# Reviewing nanobody substitutions against a DUF5615 domain-containing protein

The target is a bacterial DUF5615 domain-containing protein.

Target sequence: MRFKIDENLPVEVLELLRGRGHDVLTVMDQRLGGAADSAVASACRTEQRTLVTLDLDFADIRAYPPTEYAGIVVLRLTRQDKRHVLEVIERVAALLARRSPDRSLWIVEDGRVRVRE

Starting nanobody sequence: DVQLVESGGGLVNPGGSLRLSCAASGRTLSIALTGWFRQAPGKEREFVVAIFQSITLTDAVSLEGRFTISRDNAKNTVYLQINSLRPEDTAVYYCASILRNSRFYFNRVEDYDYWGQGTLVTVSS

The two are predicted to dock like this:
Amino acid sequence: MRFKIDENLPVEVLELLRGRGHDVLTVMDQRLGGAADSAVASACRTEQRTLVTLDLDFADIRAYPPTEYAGIVVLRLTRQDKRHVLEVIERVAALLARRSPDRSLWIVEDGRVRVRE
Amino acid sequence: DVQLVESGGGLVNPGGSLRLSCAASGRTLSIALTGWFRQAPGKEREFVVAIFQSITLTDAVSLEGRFTISRDNAKNTVYLQINSLRPEDTAVYYCASILRNSRFYFNRVEDYDYWGQGTLVTVSS
């Protein structure tokens, strides 16, 4: 799969996904502008990459309609330490190998995934 | 080669609880996607909830907090706990599983490979 990951995620997430054979890019310095979230969303749409982010703003379906994207995965975790994030990402990656996130919003919690289409 | 058998249905009063079981034979559910669906009289079969490994899967129309799925790997059994039962929960409840490696939608009837015969839950009015 092709991903774009939030720069706030541990670099080990990029390594984990690349180790599974995925094409992974990070969100770059474009977040320095006042329209940073919009630029990230546009890049994901243009590059046809699934966004993986800790930023809950991307869960707003009015601002980021899931039908326009190759998938939006928002992590809503009670703990955001590196070990916990990696454990969650490991499980989500196994699911994504079997279920496409295309045109869907995935809200990932510690032991639950909620999918909006 | 895979068989799914539901049990635990019956007649209950409103506000009551039931735990449905889905016992599998022929293959382990620990690596499968297993879901619960239900079909009320005169209605289409609808998605309730699913489980994949340790992850619960719901969609935007899921049944808010009253339905909890779990798995006992030692017994090769998936459970559906139904709380605060209402008359509109009256339906035949089906266990289903996806074992293939190809991509699928966990909330679509047509994507499930194996089905149990169903267990009837009746909530008195």

Every structure and every outcome described here is computed; none has been measured in an experiment.

## F104Y

The first mutant changes F104, counting sequentially along the nanobody chain, to tyrosine. F104 sits in CDR3. The model cannot place the starting sequence reliably on the target, so no contact can be assigned to this phenylalanine. The substitution keeps the aromatic ring and adds a hydroxyl.

F104Y is expected to reduce affinity, and the starting sequence stays as the parent. The mutant has no dependable placement either, so the contacts offer no explanation.

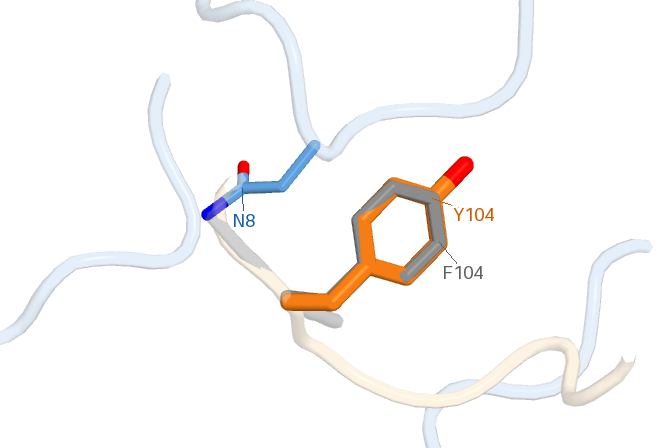
F104Y in close-up, with the old side chain gray, the new one orange and the target's N8 blue; the old binder is laid onto the new pose. In every panel, a dashed line is a polar contact in that particular model; some don't hold up in repeat predictions, and the text doesn't count them.

## F106M

Two residues further along CDR3, F106 becomes methionine, exchanging a flat aromatic ring for a flexible, still apolar chain. The parent's placement remains uncertain, so what F106 touches is unknown.

This mutant too is expected to reduce affinity, and the parent sequence is kept. Methionine gains no trustworthy contact. Loss of the ring may matter, but nothing in the model confirms it.

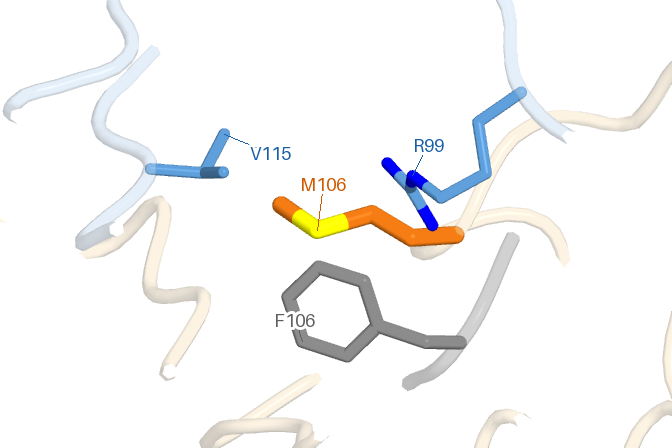
F106M in close-up, drawn with the target's R99 and V115.

## L57K

L57 lies in CDR2. Here it becomes lysine, which replaces an apolar side chain with a long, positively charged one. Again, the parent offers no reliable contacts for the leucine.

The prediction is for lower affinity, so L57 remains. With neither version placed dependably, the cause stays open.

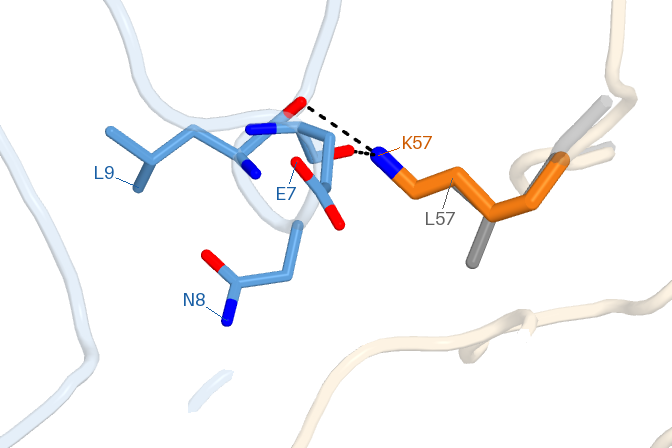
L57K in close-up, drawn with the target's E7, N8 and L9; the old binder is laid onto the new pose.

## F52Y

F52, also in CDR2, is replaced by tyrosine. As with F104Y, the change amounts to one added hydroxyl on an aromatic ring, at a residue whose target contacts are not yet known.

F52Y is expected to reduce affinity, and the parent sequence does not change. No confident contact appears for Y52, and the model does not show why the hydroxyl should be unwelcome.

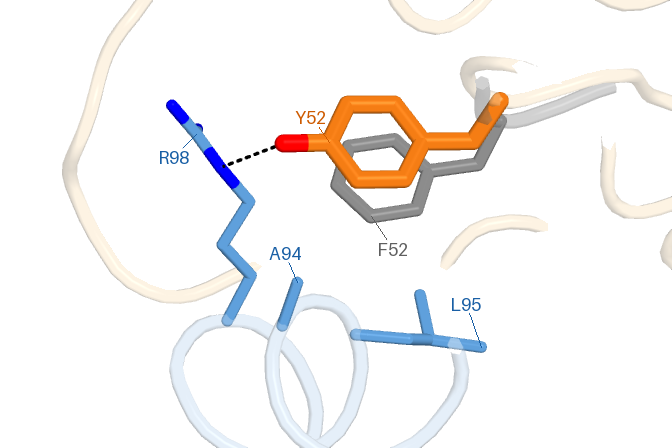
F52Y in close-up, drawn with the target's A94, L95 and R98.

## L99S

In CDR3, L99 gives way to serine, which is smaller and polar. The leucine has no established partner on the target.

Affinity is expected to fall with this substitution as well, so L99 stays. Serine has no reliable contact of its own. Losing apolar bulk could hurt the loop itself, but that is only a possibility.

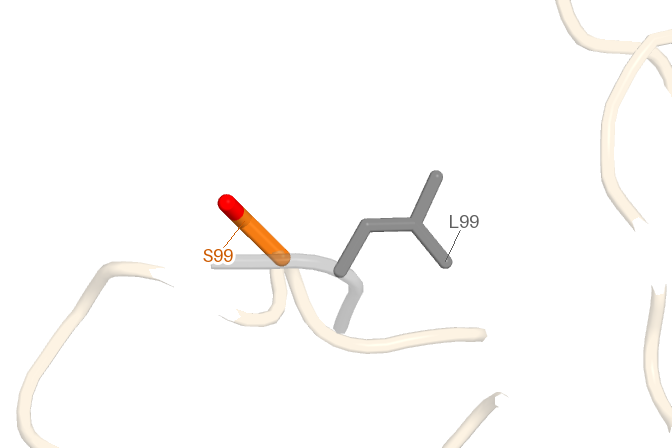
L99S in close-up, with no target residue near enough to be drawn.

## I55L

I55 is in CDR2, between F52 and L57. Leucine has the same number of carbons and is similarly apolar, but it branches at a different point. In the parent, the contacts of I55 cannot be stated with confidence.

I55L is expected to enhance affinity by a large margin, and it becomes the new parent sequence. The model now settles on a placement in which L55 rests against the target's R91, L95, G111 and V113. The likely reason is a better apolar fit from the changed side-chain shape, though without a reliable earlier pose the two residues cannot be compared directly.

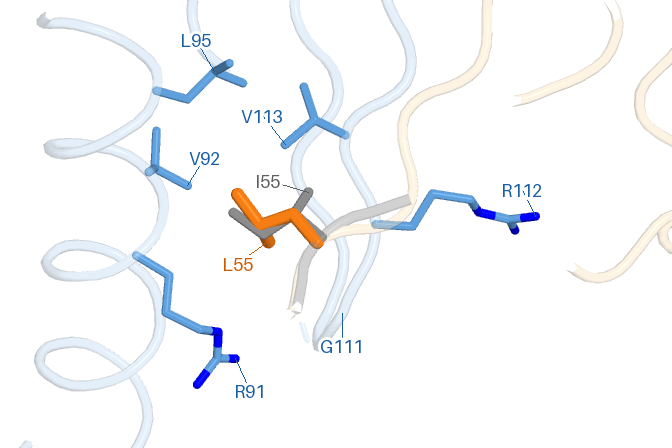
I55L in close-up, drawn with the target's R91, V92, L95, G111, R112 and V113.

## L57K in the L55 parent

The same lysine substitution is now made in the new parent. This time the old residue has a visible role: L57 packs against the target's L95 and V113, both apolar.

L57K is expected to reduce affinity severely, and the parent sequence keeps its leucine. The confident placement disappears, leaving no dependable contacts for K57. A charged side chain is probably a poor substitute for leucine beside two apolar residues, and the target's many nearby arginines are unlikely to welcome more positive charge.

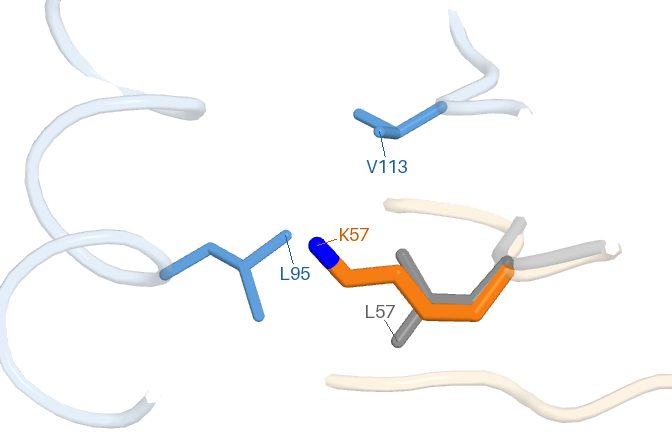
L57K in close-up, drawn with the target's L95 and V113; the mutant is laid onto the earlier design's pose.

## F52R

F52 now has modelled contacts too, with its ring against A94 and L95 of the target. The substitution puts arginine there, trading an aromatic surface for a positively charged side chain.

This mutant is expected to reduce affinity by a large margin, so F52 is retained. The reliable pose is lost again. As at position 57, the probable problem is charge introduced where the target presents apolar side chains, with arginines close by.

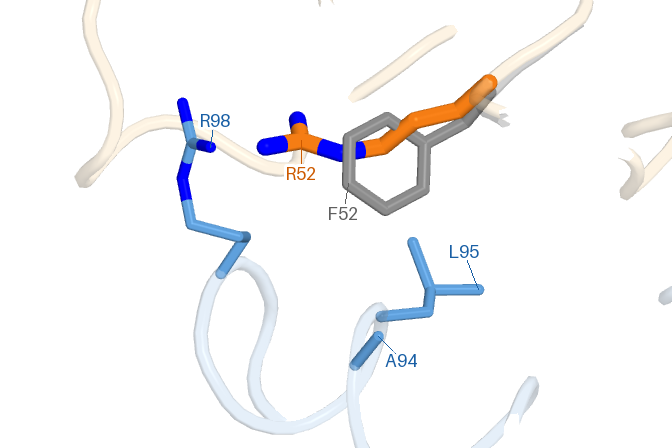
F52R in close-up, drawn with the target's A94, L95 and R98; the mutant is laid onto the earlier design's pose.

## A32P

A32 belongs to CDR1 and makes no steady contact with the target. Proline replaces it, bringing a slightly larger apolar side chain and a more restricted backbone.

A32P is expected to enhance affinity, and it joins L55 in the parent sequence. P32 makes only a faint contact with the target's R98, too little to account for the gain. A stiffer CDR1 might contribute, but the contacts do not show that.

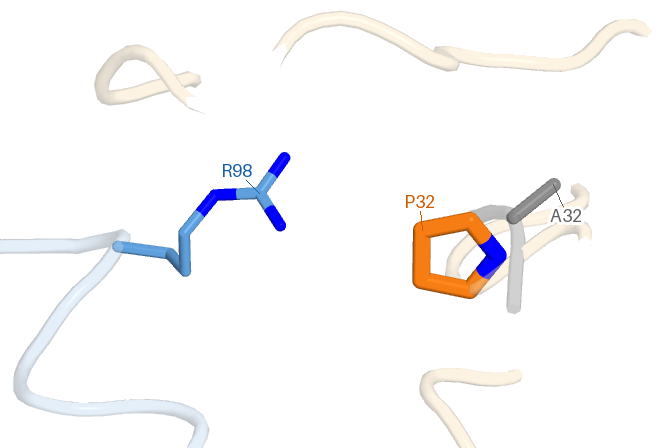
A32P in close-up, drawn with the target's R98.

## T58E

T58, in CDR2, pairs backbone to backbone with V113 and V115 on a strand of the target. The substitution to glutamate adds length and a negative charge.

The predicted result is enhanced affinity, and E58 is carried forward. The backbone pairing with V113 and V115 survives, while the new side chain packs against R112 and R114 and forms salt bridges with both. Opposite charges meeting are the likely source of the improvement.

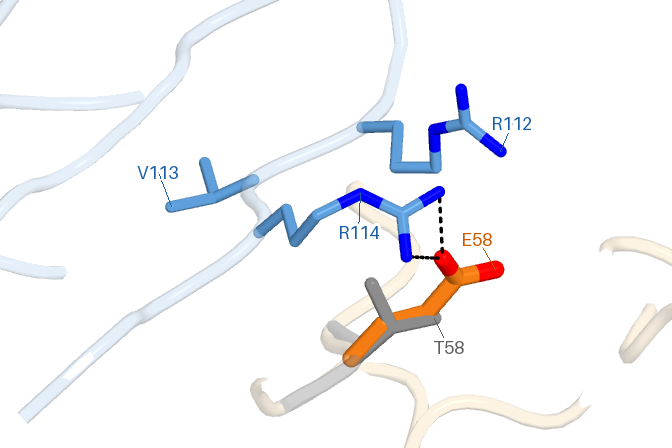
T58E in close-up, drawn with the target's R112, V113 and R114.

## S102G

S102, in CDR3, uses its backbone to hydrogen-bond with the target's R98. Glycine removes the side chain and leaves the backbone able to make the same bond.

Affinity is expected to stay about the same, and the parent sequence keeps serine. G102 retains the backbone hydrogen bond to R98, which suggests that the serine hydroxyl contributes little here.

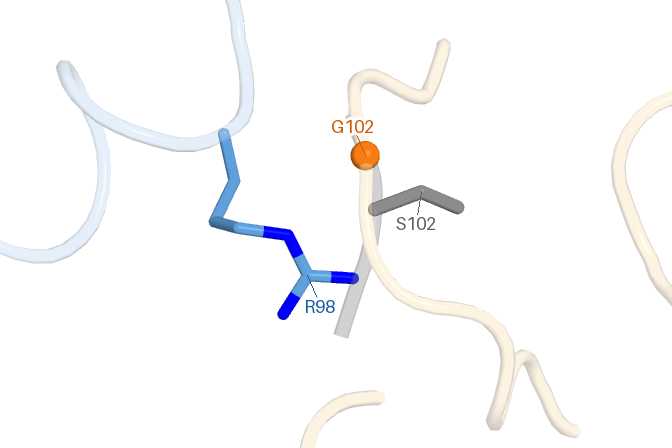
S102G in close-up, drawn with the target's R98.

## S54D

S54 sits just before L55 in CDR2 and makes only light contact with the target's R91 and G111. Aspartate brings a negative charge close to an arginine, a pairing that looks attractive on paper.

S54D is expected to leave affinity essentially unchanged, so S54 stays. D54 has a slight contact with G111, and no salt bridge to R91 is modelled. The added charge probably brings little because it finds no firm partner.

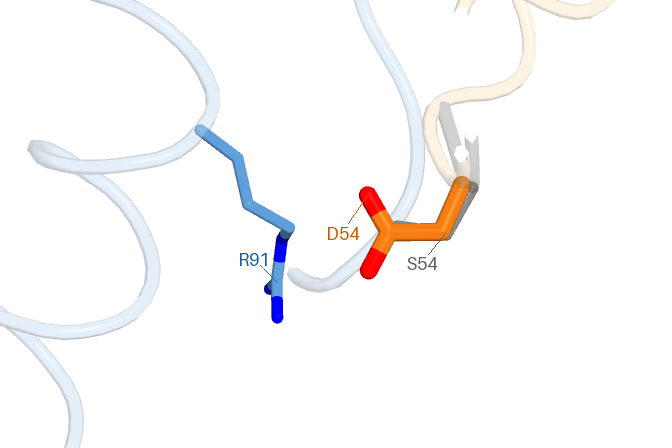
S54D in close-up, drawn with the target's R91.

## N101G

N101, in CDR3, forms a hydrogen bond with the target's R98. Glycine takes away its polar side chain.

No meaningful change in affinity is expected, and the parent sequence keeps asparagine. G101 touches R98 only lightly and the hydrogen bond is gone. That bond therefore seems to count for little in the prediction, perhaps because other CDR3 residues also engage R98.

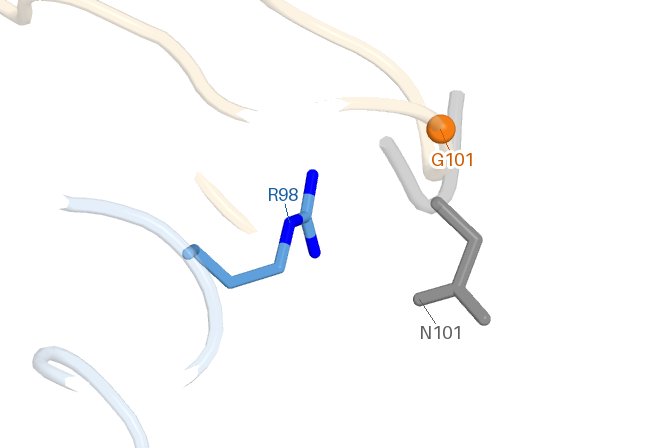
N101G in close-up, drawn with the target's R98.

## F104L

Position 104 returns, now with a modelled role. F104 packs on the target's L95 and R98 and pairs backbone to backbone with R98. Leucine stays apolar but is smaller and lacks the aromatic ring.

F104L is expected to reduce affinity greatly, and the phenylalanine is kept. L104 makes only slight contact with R99 and S100. Elsewhere, L55 loses its packing on V113, R103 its packing on R98, and Y105 its packing on R99. New contacts from P32, I98 and L99 do not make up for this. Leucine probably cannot fill the space of the aromatic ring, and the surrounding loop contacts shift with it.

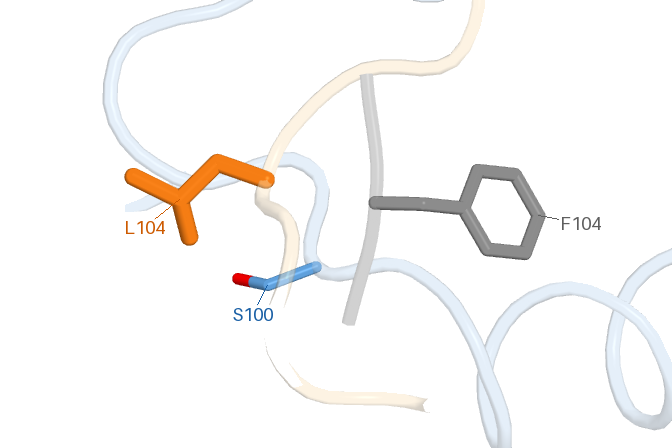
F104L in close-up, drawn with the target's S100; the old binder is laid onto the new pose.

## I98L

I98, near the start of CDR3, lightly touches the target's R98. Leucine keeps the size and apolar character but moves the branch point.

I98L is expected to enhance affinity, and it enters the parent sequence. L98 touches the target's R98 as lightly as isoleucine did. The one listed gain is elsewhere: the backbone of Y105 now hydrogen-bonds to R99. A small adjustment of the loop may be responsible, but the contacts do not settle it.

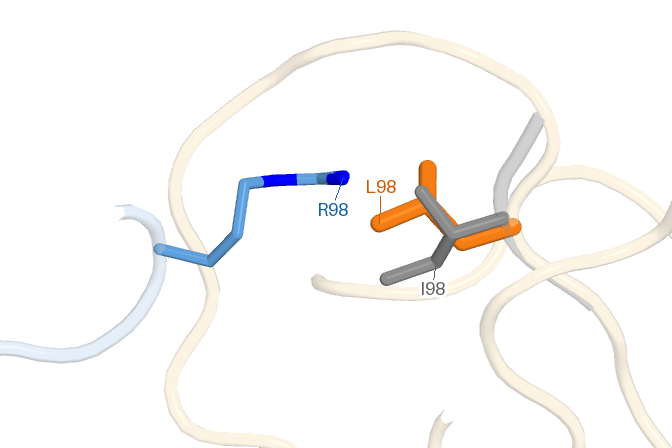
I98L in close-up, drawn with the target's R98.

## The resulting design

The best design carries A32P, I55L, T58E and I98L, and is predicted to bind far better than the starting sequence, with a confident modelled interface.

Final nanobody sequence: DVQLVESGGGLVNPGGSLRLSCAASGRTLSIPLTGWFRQAPGKEREFVVAIFQSLTLEDAVSLEGRFTISRDNAKNTVYLQINSLRPEDTAVYYCASLLRNSRFYFNRVEDYDYWGQGTLVTVSS

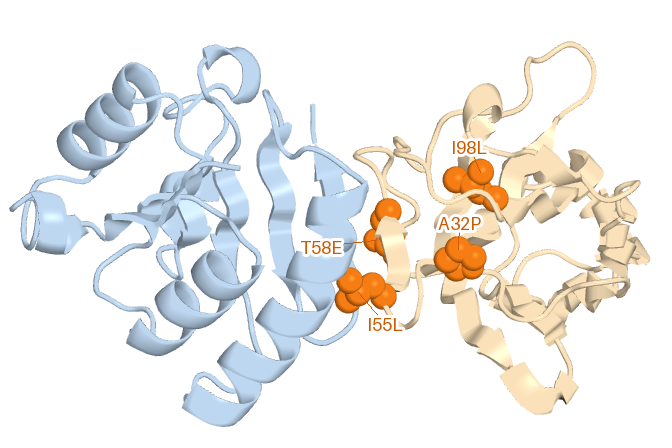
The whole final complex, with the target pale blue, the binder pale orange, and the side chains that differ from the start shown as orange spheres.

## What this target wants from a binder

The predictions favor a CDR2 that lies along the target's 111 to 115 strand and places apolar side chains over L95. F52, L55 and L57 do that work. Positions 52 and 57 should stay apolar, since a positive charge at either is expected to be very costly. At 55, leucine is strongly preferred to isoleucine.

Backbone pairing by T56, E58 and A60 holds the strand. Position 58 also suits an acidic side chain, because R112 and R114 are both within reach. Acid is not a general remedy for an arginine-rich surface, though: at 54 it finds no firm partner and brings no predicted gain.

In CDR3, position 104 needs a large aromatic side chain against L95, R98 and R99. Phenylalanine is favored over leucine by a wide margin. It also ranks ahead of tyrosine, but that comparison, like those for F52Y, F106M and L99S, was made before the model had a dependable pose, so it is weaker guidance. F106 packs on V115 in the final model, which is consistent with keeping it.

Positions 101 and 102 tolerate glycine, so their side chains appear dispensable. Proline at 32 and leucine at 98 are worth keeping on the predictions, although their contacts do not explain why.